Substitutions in an antibody Fv modelled against a Eubacteriales PH domain-containing protein

The binder covers a helical surface of a PH domain-containing protein from Eubacteriales, where aliphatic and aromatic side chains lie among acidic and basic ones. All structures here, and all gains, losses and neutral effects, are computed rather than measured.

Target sequence, possibly a single domain of the protein: MTKRERDNWIVNIENTAAVIESQLGAAVVEAVFRRYGAHGTGDLRSSDLPDIFSELYAIEADLN

Starting Fv: VH: EVQLQQSGPELVKPGASVKMSCKASGYTFPYGFVNWVKQSHGKSLEWIGRININNGNTFYNQKFKGKATLTVDKSSRTAHMELRSLTSADSALYFCVRFLKKGDISRRYWGQGTTVTVSS VL: DILLTQSPAILSVSPGERVSFSCRASQSVSKLLHWYQQRTNGSPRLVIKYASILNSGIPSRFSGSGSGTDFTLSINSVESEDIADYYCQQSYDLPATFGGGTKLEIK

Modelled complex:
């Protein structure tokens, strides 16, 4: 995965997580990240980015 | 109409393997998981694991590691679950579950289930 | 694994009565608790998502409440079409887990 590709995933993850946090609280977002051994976007493995985005996107879509 | 279609019932002998399929029609969205759930005797529900439809990444419930193998045919976007070394304890109804989107409407869909009967 | 305990195992009520289903988690699941209805010979159908949000297409007589460890599904006036098994499910941690179910019967 290129640096540009990784940065694009991170932006989308952060935007989606912010919406979820505002509606369901930080604990929900933290639980999703902890499934990947992460405390934030900085310590996510590149191989996990599509999976964590898929989880976050589904939660956000359910809220709207 | 959105549908999540599973393969038909399987009658198999102990020790054999079975491979079932799960295919969405009517909708897709480019990111998501196919989850698999076992229902024993119409009662208890157990989550088996999930597979990312796009990249094939899996996560298994520890109880089903070595029993279940999840795969995806990316060209047809068909998910498969193989159960190996079947015993009577594996006789159950197996569901696939997906988040699917059509336009602005999104939902969690359950397949109709695949019945597996293990008999000697 | 997060254990979800549903009680009672069977609820038997008359049409029009209010009924409540209980689900208790062995640890906090925040709002990541969902309720499914399963009619005889049917697939599970999502009723309540994220503890309290009514799923699209579900009648307004259904509601959900709770956060953390204690959750309730309620039907404020039971109808015959509500005869089913009801399961709670958490999505807070992997593996996802389900409660043992509560059967709703009409007297």
């Amino acid at each position: 995965m290129t640096k540009r590709e990784r940065d694009n995933w991170i932006v989308n993850i952060e935007n989606t997580a912010a919406v979820i946090e505002s509606q369901l609280g930080a604990a929900v977002v933290e639980a999703v990240f902890r499934r990947y051994g992460a405390h934030g976007t900085g310590d996510l493995r590149s191989s996990d980015l599509p999976d964590i985005f898929s989880e976050l996107y589904a939660i956000e879509a359910d809220l709207n | 109409e959105v549908q999540l279609q599973q393969s038909g019932p399987e009658l198999v002998k102990p020790g054999a393997s079975v491979k079932m399929s799960c295919k969405a029609s009517g909708y897709t969205f480019p990111y998501g998981f196919v989850n698999w759930v076992k229902q024993s005797h119409g009662k208890s529900l157990e989550w088996i694991g999930r597979i990312n439809i796009n990249n094939g990444n899996t996560f298994y419930n520890q109880k089903f590691k070595g029993k279940a193998t999840l795969t995806v045919d990316k060209s047809s976007r068909t998910a498969h679950m193989e159960l190996r070394s079947l015993t009577s304890a594996d006789s159950a109804l197996y569901f696939c579950v997906r988040f699917l989107k059509k336009g602005d409407i999104s939902r969690r869909y359950w397949g109709q289930g695949t019945t597996v009967t293990v008999s000697s | 694994d997060i254990l979800l305990t549903q009680s009672p195992a069977i609820l038997s009520v008359s049409p029009g009565e209010r009924v409540s289903f209980s689900c208790r988690a062995s640890q906090s699941v925040s709002k990541l608790l969902h309720w499914y209805q399963q009619r005889t010979n049917g697939s599970p159908r999502l009723v309540i998502k994220y503890a309290s949000i009514l799923n699209s297409g579900i009648p307004s007589r259904f509601s959900g409440s709770g956060s953390g460890t204690d959750f309730t599904l309620s039907i404020n006036s039971v109808e015959s079409e509500d005869i089913a098994d009801y399961y709670c499910q958490q999505s807070y941690d992997l593996p996802a887990t389900f409660g043992g179910g509560t059967k709703l019967e009409i007297k």

Numbering runs sequentially along each chain and follows no antibody scheme. Binder residues are marked VH or VL, and unmarked residues belong to the target. Each variant is made from, and compared with, the best design so far.

Per the model, VH p.Lys101Leu/p.Arg108Asp probably lowers affinity for the target. In CDR-H3, VH Lys101 donates a hydrogen bond to Tyr57 and VH Arg108 forms a salt bridge with Asp62, whereas neither replacement holds a steady contact. Leucine has no side-chain donor and aspartate shares the charge of Asp62, so either could contribute. The starting design stays.

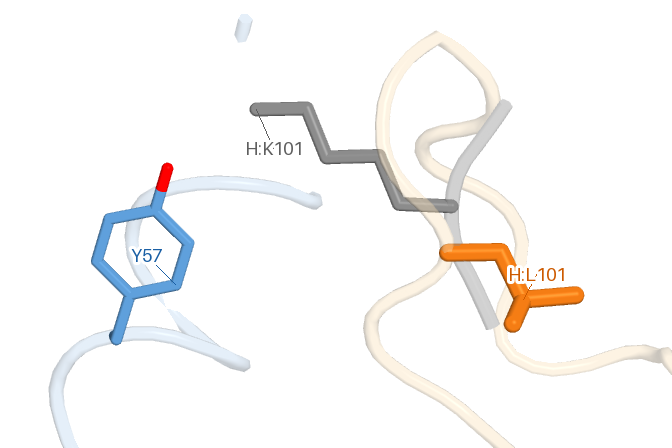
VH p.Lys101Leu beside Tyr57, with the old side chain gray, the new one orange and target residues blue. Dashes in these pictures mark polar contacts in a single prediction; some don't hold up in repeat predictions, and the text doesn't count them.

VH p.Phe29Leu is predicted to be favorable and is carried forward. This CDR-H1 position rests against Tyr57 with either side chain. The smaller leucine may let the loops settle more closely, since VH Asn52 gains a hydrogen bond to Ser54 and VH Ser106 reaches Ala61.

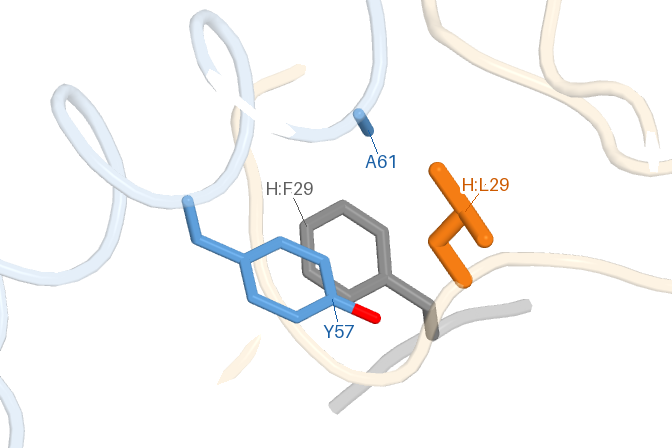
VH p.Phe29Leu with Tyr57 and Ala61.

By the model's reckoning, the VH p.Arg50Tyr/VL p.Leu32Phe variant is a far weaker binder, and it is dropped. Beforehand, VH Arg50 in CDR-H2 bonds to Tyr36 and pairs with Glu55, while VL Leu32 in CDR-L1 lies against Val28. The variant cannot be placed reliably on the target, so its contacts are unknown. Lost charge pairing and added bulk are both possible causes.

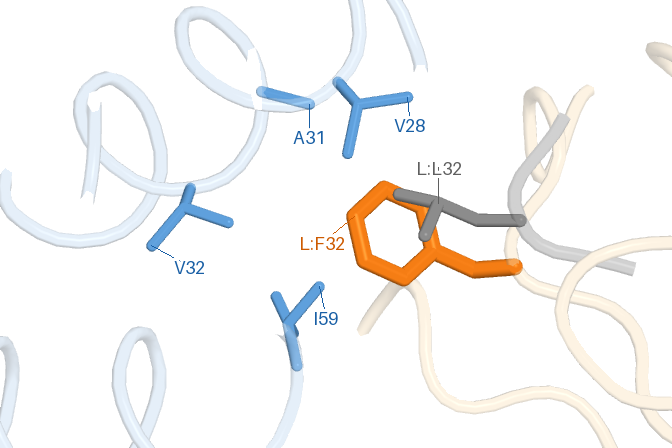
VL p.Leu32Phe with Val28, Ala31, Val32 and Ile59.

With VL p.Asp93Arg, the predicted result is a looser binder, which is not kept. The CDR-L3 aspartate only grazes Arg34 and Arg35, and the arginine only grazes Arg35. Such faint contacts explain little, although a positive charge near two arginines may be repelled.

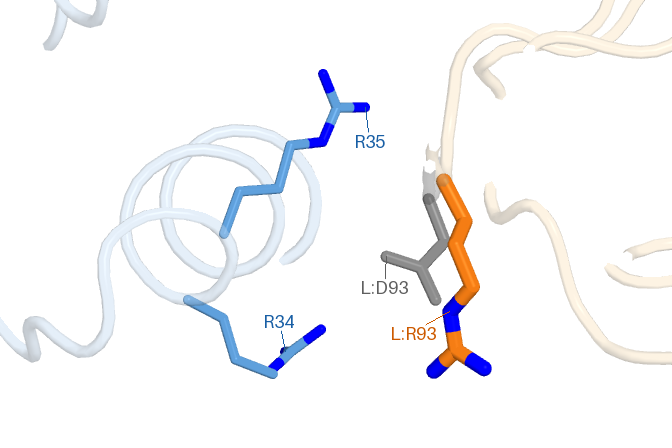
VL p.Asp93Arg with Arg34 and Arg35.

According to the structural model, VH p.Asn54Tyr leaves binding essentially unaffected. The CDR-H2 asparagine has no lasting contact, whereas the tyrosine ring lies against Trp9 and Pro50. However, VH Tyr31 loses Trp9 and VH Pro30 loses Tyr57, which may offset the gain. The best design so far is unchanged.

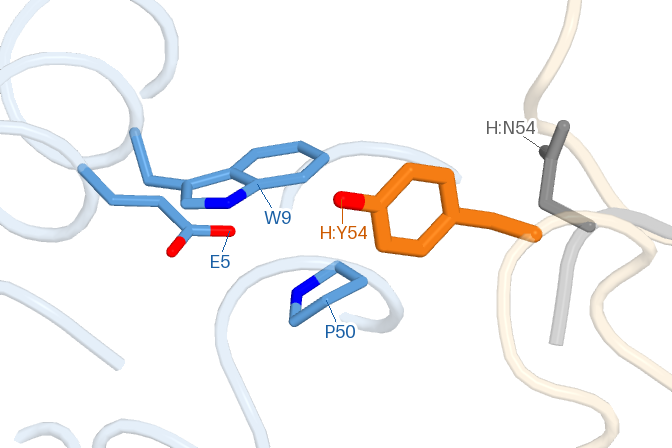
VH p.Asn54Tyr with Glu5, Trp9 and Pro50.

The binder with VH p.Asn54Tyr/p.Phe99Arg/VL p.Lys31Leu is predicted to outbind the best design so far, and all three substitutions are kept. VH Tyr54 again meets Trp9 and Pro50, and VL position 31 only brushes Leu24 before and after. In CDR-H3, VH Phe99 simply rests on Ala58 and Asp62. VH Arg99 lies along Ala58 and Ala61, bonds to the Ala58 backbone and forms a salt bridge with Asp62, while VL Lys49 loses its own bridge to that residue. The arginine is a plausible source of the gain, but it is not tested alone here.

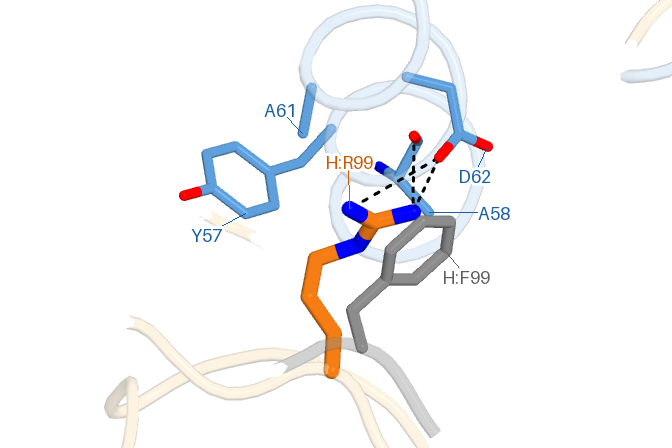
VH p.Phe99Arg with Tyr57, Ala58, Ala61 and Asp62.

VH p.Arg99Met/p.Arg108His/VL p.Tyr50Arg probably lowers affinity sharply, per the model, and is set aside. Methionine keeps nonpolar contact with Ala58 and Ala61 and histidine barely reaches Asp62, so both VH salt bridges disappear. In CDR-L2, VL Arg50 bonds to the backbone of Asp62 and Leu63 but gives up the tyrosine's contact with Ile59. The new backbone bonds apparently do not compensate.

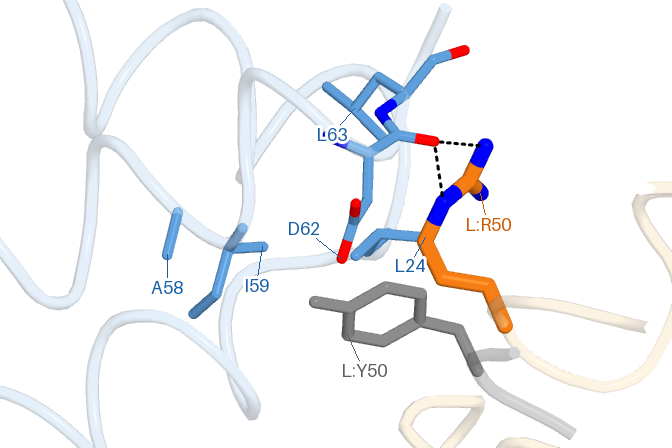
VL p.Tyr50Arg with Leu24, Ala58, Ile59, Asp62 and Leu63.

For VH p.Arg99Ser/p.Arg108Gln, the prediction is strongly unfavorable, and the pair is dropped. Serine still hydrogen-bonds to Asp62 and glutamine skims it, but neither carries a charge to replace the arginine salt bridges. VH Lys101 gains a bridge to Glu60 without rescuing the variant.

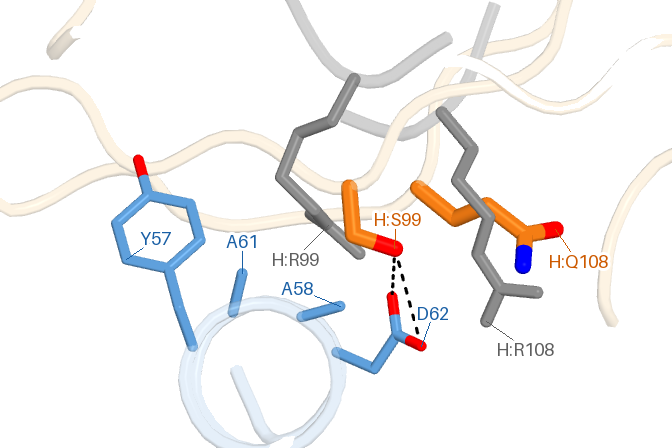
VH p.Arg99Ser/p.Arg108Gln with Tyr57, Ala58, Ala61 and Asp62.

By the model's reckoning, VH p.Arg99Ser alone also gives a far weaker binder, so the arginine stays. The short serine touches Ala58 and bonds to Asp62, but loses the salt bridge, the Ala58 backbone bond and the contact with Ala61. This isolates VH position 99 and suggests that it needs arginine's reach and charge even with VH Arg108 present.

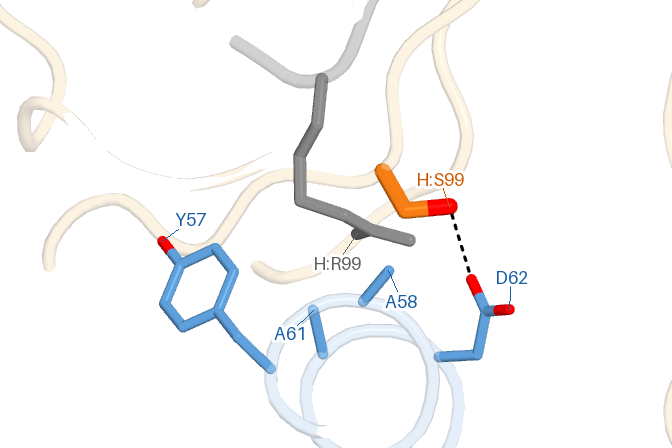
VH p.Arg99Ser with Tyr57, Ala58, Ala61 and Asp62.

With VH p.Asn57His, the modelled binder is about as tight as the best design so far, which is retained. Both side chains can donate a hydrogen bond, and each makes one from CDR-H2 to Asp51.

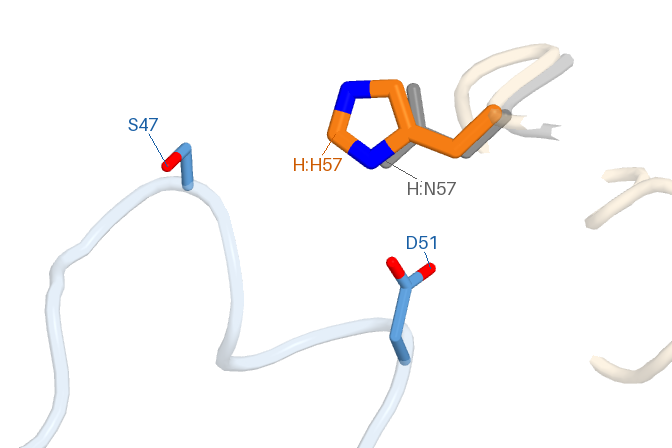
VH p.Asn57His with Ser47 and Asp51.

According to the structural model, VH p.Gly32Lys greatly decreases binding, and it is not kept. The CDR-H1 glycine bonds to Ser54 through its backbone, while lysine merely presses against that residue. VH Leu29, VH Tyr31 and VH Phe33 lose contact with Tyr57, Phe53 and Glu55, respectively, suggesting that the long side chain displaces the loop.

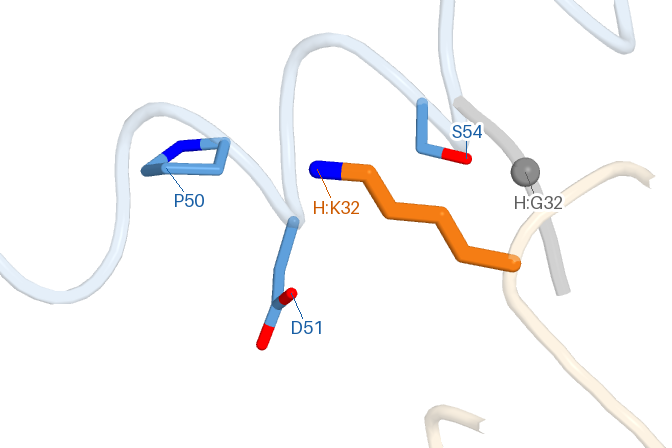
VH p.Gly32Lys with Pro50, Asp51 and Ser54.

The binder with VH p.Leu29Pro is expected to roughly match the best design so far, and leucine remains. Proline preserves the contact with Tyr57. As both fare better than or follow on from the removal of phenylalanine, a compact nonpolar side chain seems sufficient here.

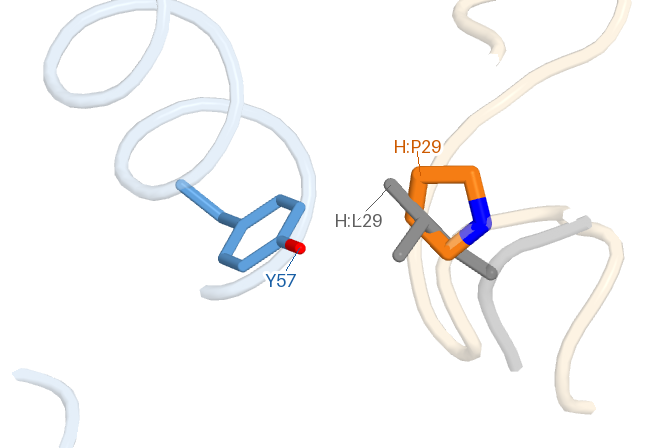
VH p.Leu29Pro with Tyr57.

Per the model, VH p.Tyr31Glu/VL p.Leu32Phe probably lowers affinity by a wide margin, and the pair is discarded. In CDR-H1, glutamate touches Ser54 and Tyr57 but loses the tyrosine's contact with Phe53 and brings negative charge to an acidic helix. VL Phe32 extends beyond Val28 to Ala31, Val32 and Ile59. It appears in two much poorer variants, but never alone, so its own effect is unresolved.

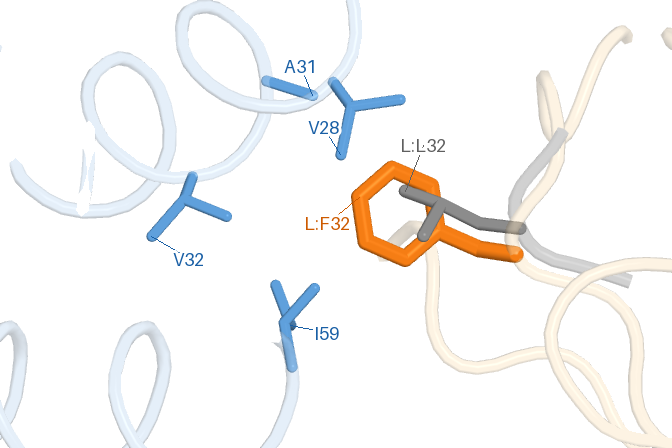
VL p.Leu32Phe with Val28, Ala31, Val32 and Ile59.

VH p.Arg50Lys is computed to be favorable and is carried forward. Lysine keeps the salt bridge with Glu55 and remains near the like-charged Arg35, but loses the hydrogen bond to Tyr36. Its slimmer tip may leave room for its neighbors, as VH Asn55 now bonds to Asp51, VH Asn57 packs against it and VH Phe59 meets Tyr36.

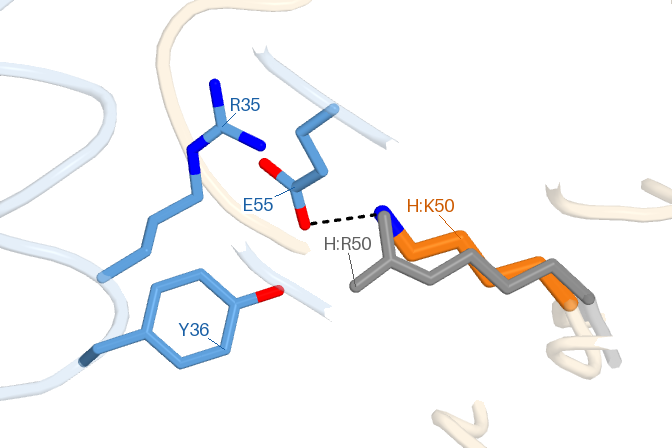
VH p.Arg50Lys with Arg35, Tyr36 and Glu55.

By the model's reckoning, the VH p.Asn57His/p.Ser106Val variant is a stronger binder, and both substitutions are kept. Histidine reproduces the asparagine's contacts with Asp51. In CDR-H3, the nonpolar valine sits against Ala61, which serine scarcely reaches. Elsewhere, VH Pro30 regains Tyr57 and VH Gly32 loses its bond to Ser54. The histidine was neutral in an earlier design, so valine is the likelier contributor, although it is never tested alone.

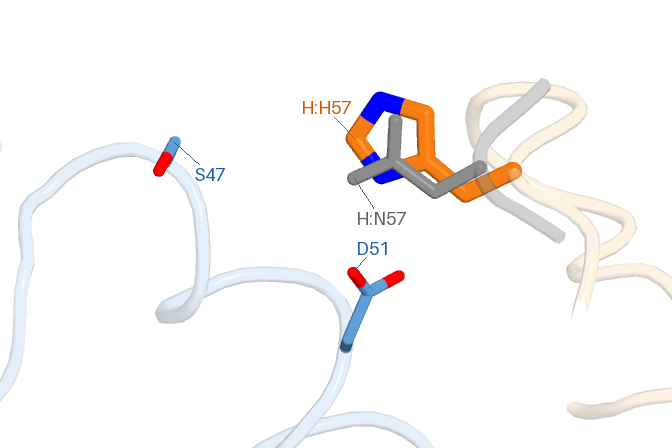
VH p.Asn57His with Ser47 and Asp51.

With VH p.Tyr31Pro/VL p.Leu31Ala/p.Leu94Tyr, the predicted result is a much looser binder, which is not kept. VH Tyr31 spans Trp9, Phe53, Ser54 and Tyr57, whereas proline retains only Tyr57, and VH Tyr54 also leaves Trp9 and Pro50. VL Ala31 loses the leucine's contact with Leu24. In CDR-L3, VL Tyr94 turns a marginal contact with Arg35 into a firm one and bonds to Glu55, but the lost packing appears to outweigh this.

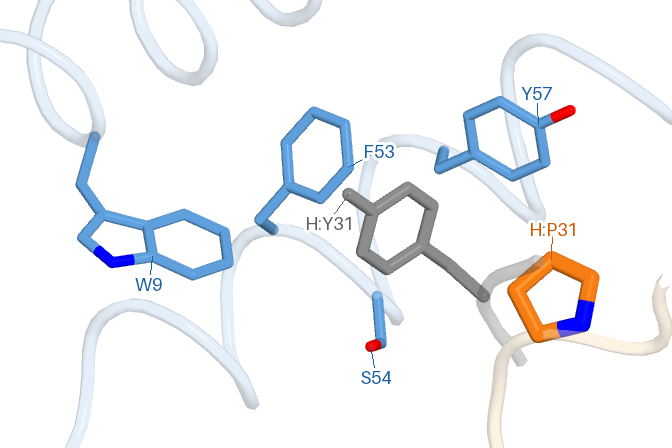
VH p.Tyr31Pro with Trp9, Phe53, Ser54 and Tyr57.

The best design overall carries VH p.Phe29Leu/p.Arg50Lys/p.Asn54Tyr/p.Asn57His/p.Phe99Arg/p.Ser106Val and VL p.Lys31Leu. It is predicted to bind far better than the starting Fv, with a confidently modelled interface.

Final Fv: VH: EVQLQQSGPELVKPGASVKMSCKASGYTLPYGFVNWVKQSHGKSLEWIGKINIYNGHTFYNQKFKGKATLTVDKSSRTAHMELRSLTSADSALYFCVRRLKKGDIVRRYWGQGTTVTVSS VL: DILLTQSPAILSVSPGERVSFSCRASQSVSLLLHWYQQRTNGSPRLVIKYASILNSGIPSRFSGSGSGTDFTLSINSVESEDIADYYCQQSYDLPATFGGGTKLEIK

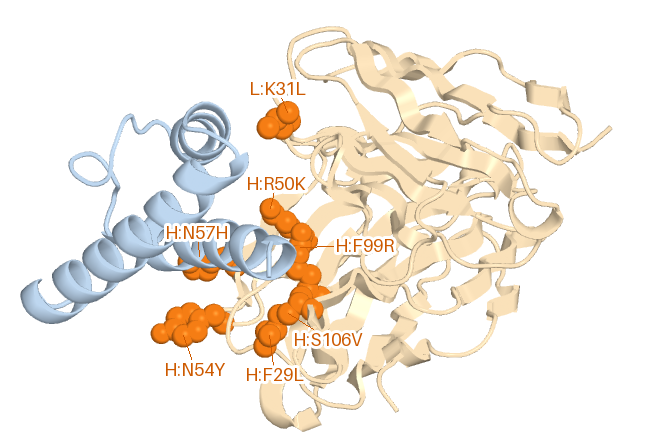
The final complex, with the target pale blue, the binder pale orange and side chains that differ from the start shown as orange spheres.

The predictions favor a binder that answers the target's acidic residues with positive charges and hydrogen-bond donors. Asp62 takes arginines at VH 99 and 108, with the clearest evidence for VH 99, along with bonds from VL Tyr50 and the framework residue VL Lys49. Glu55 pairs with VH 50, where lysine is preferred to arginine, and Asp51 accepts bonds from VH Asn52, VH Asn55 and either asparagine or histidine at VH 57.

Around these, the favored design supplies nonpolar packing: leucine or proline at VH 29 against Tyr57, tyrosines at VH 31 and 54 over the Trp9, Pro50 and Phe53 patch, valine at VH 106 against Ala61, and VL Leu31, VL Leu32 and VL Tyr50 over Leu24, Val28 and Ile59. The predictions disfavor removing the charges facing Asp62, replacing VH Gly32 with a long side chain, and placing arginine at VL 93 near Arg34 and Arg35. Losing VH Tyr31 or enlarging VL Leu32 also warrants caution, although both are seen only in combination with other substitutions.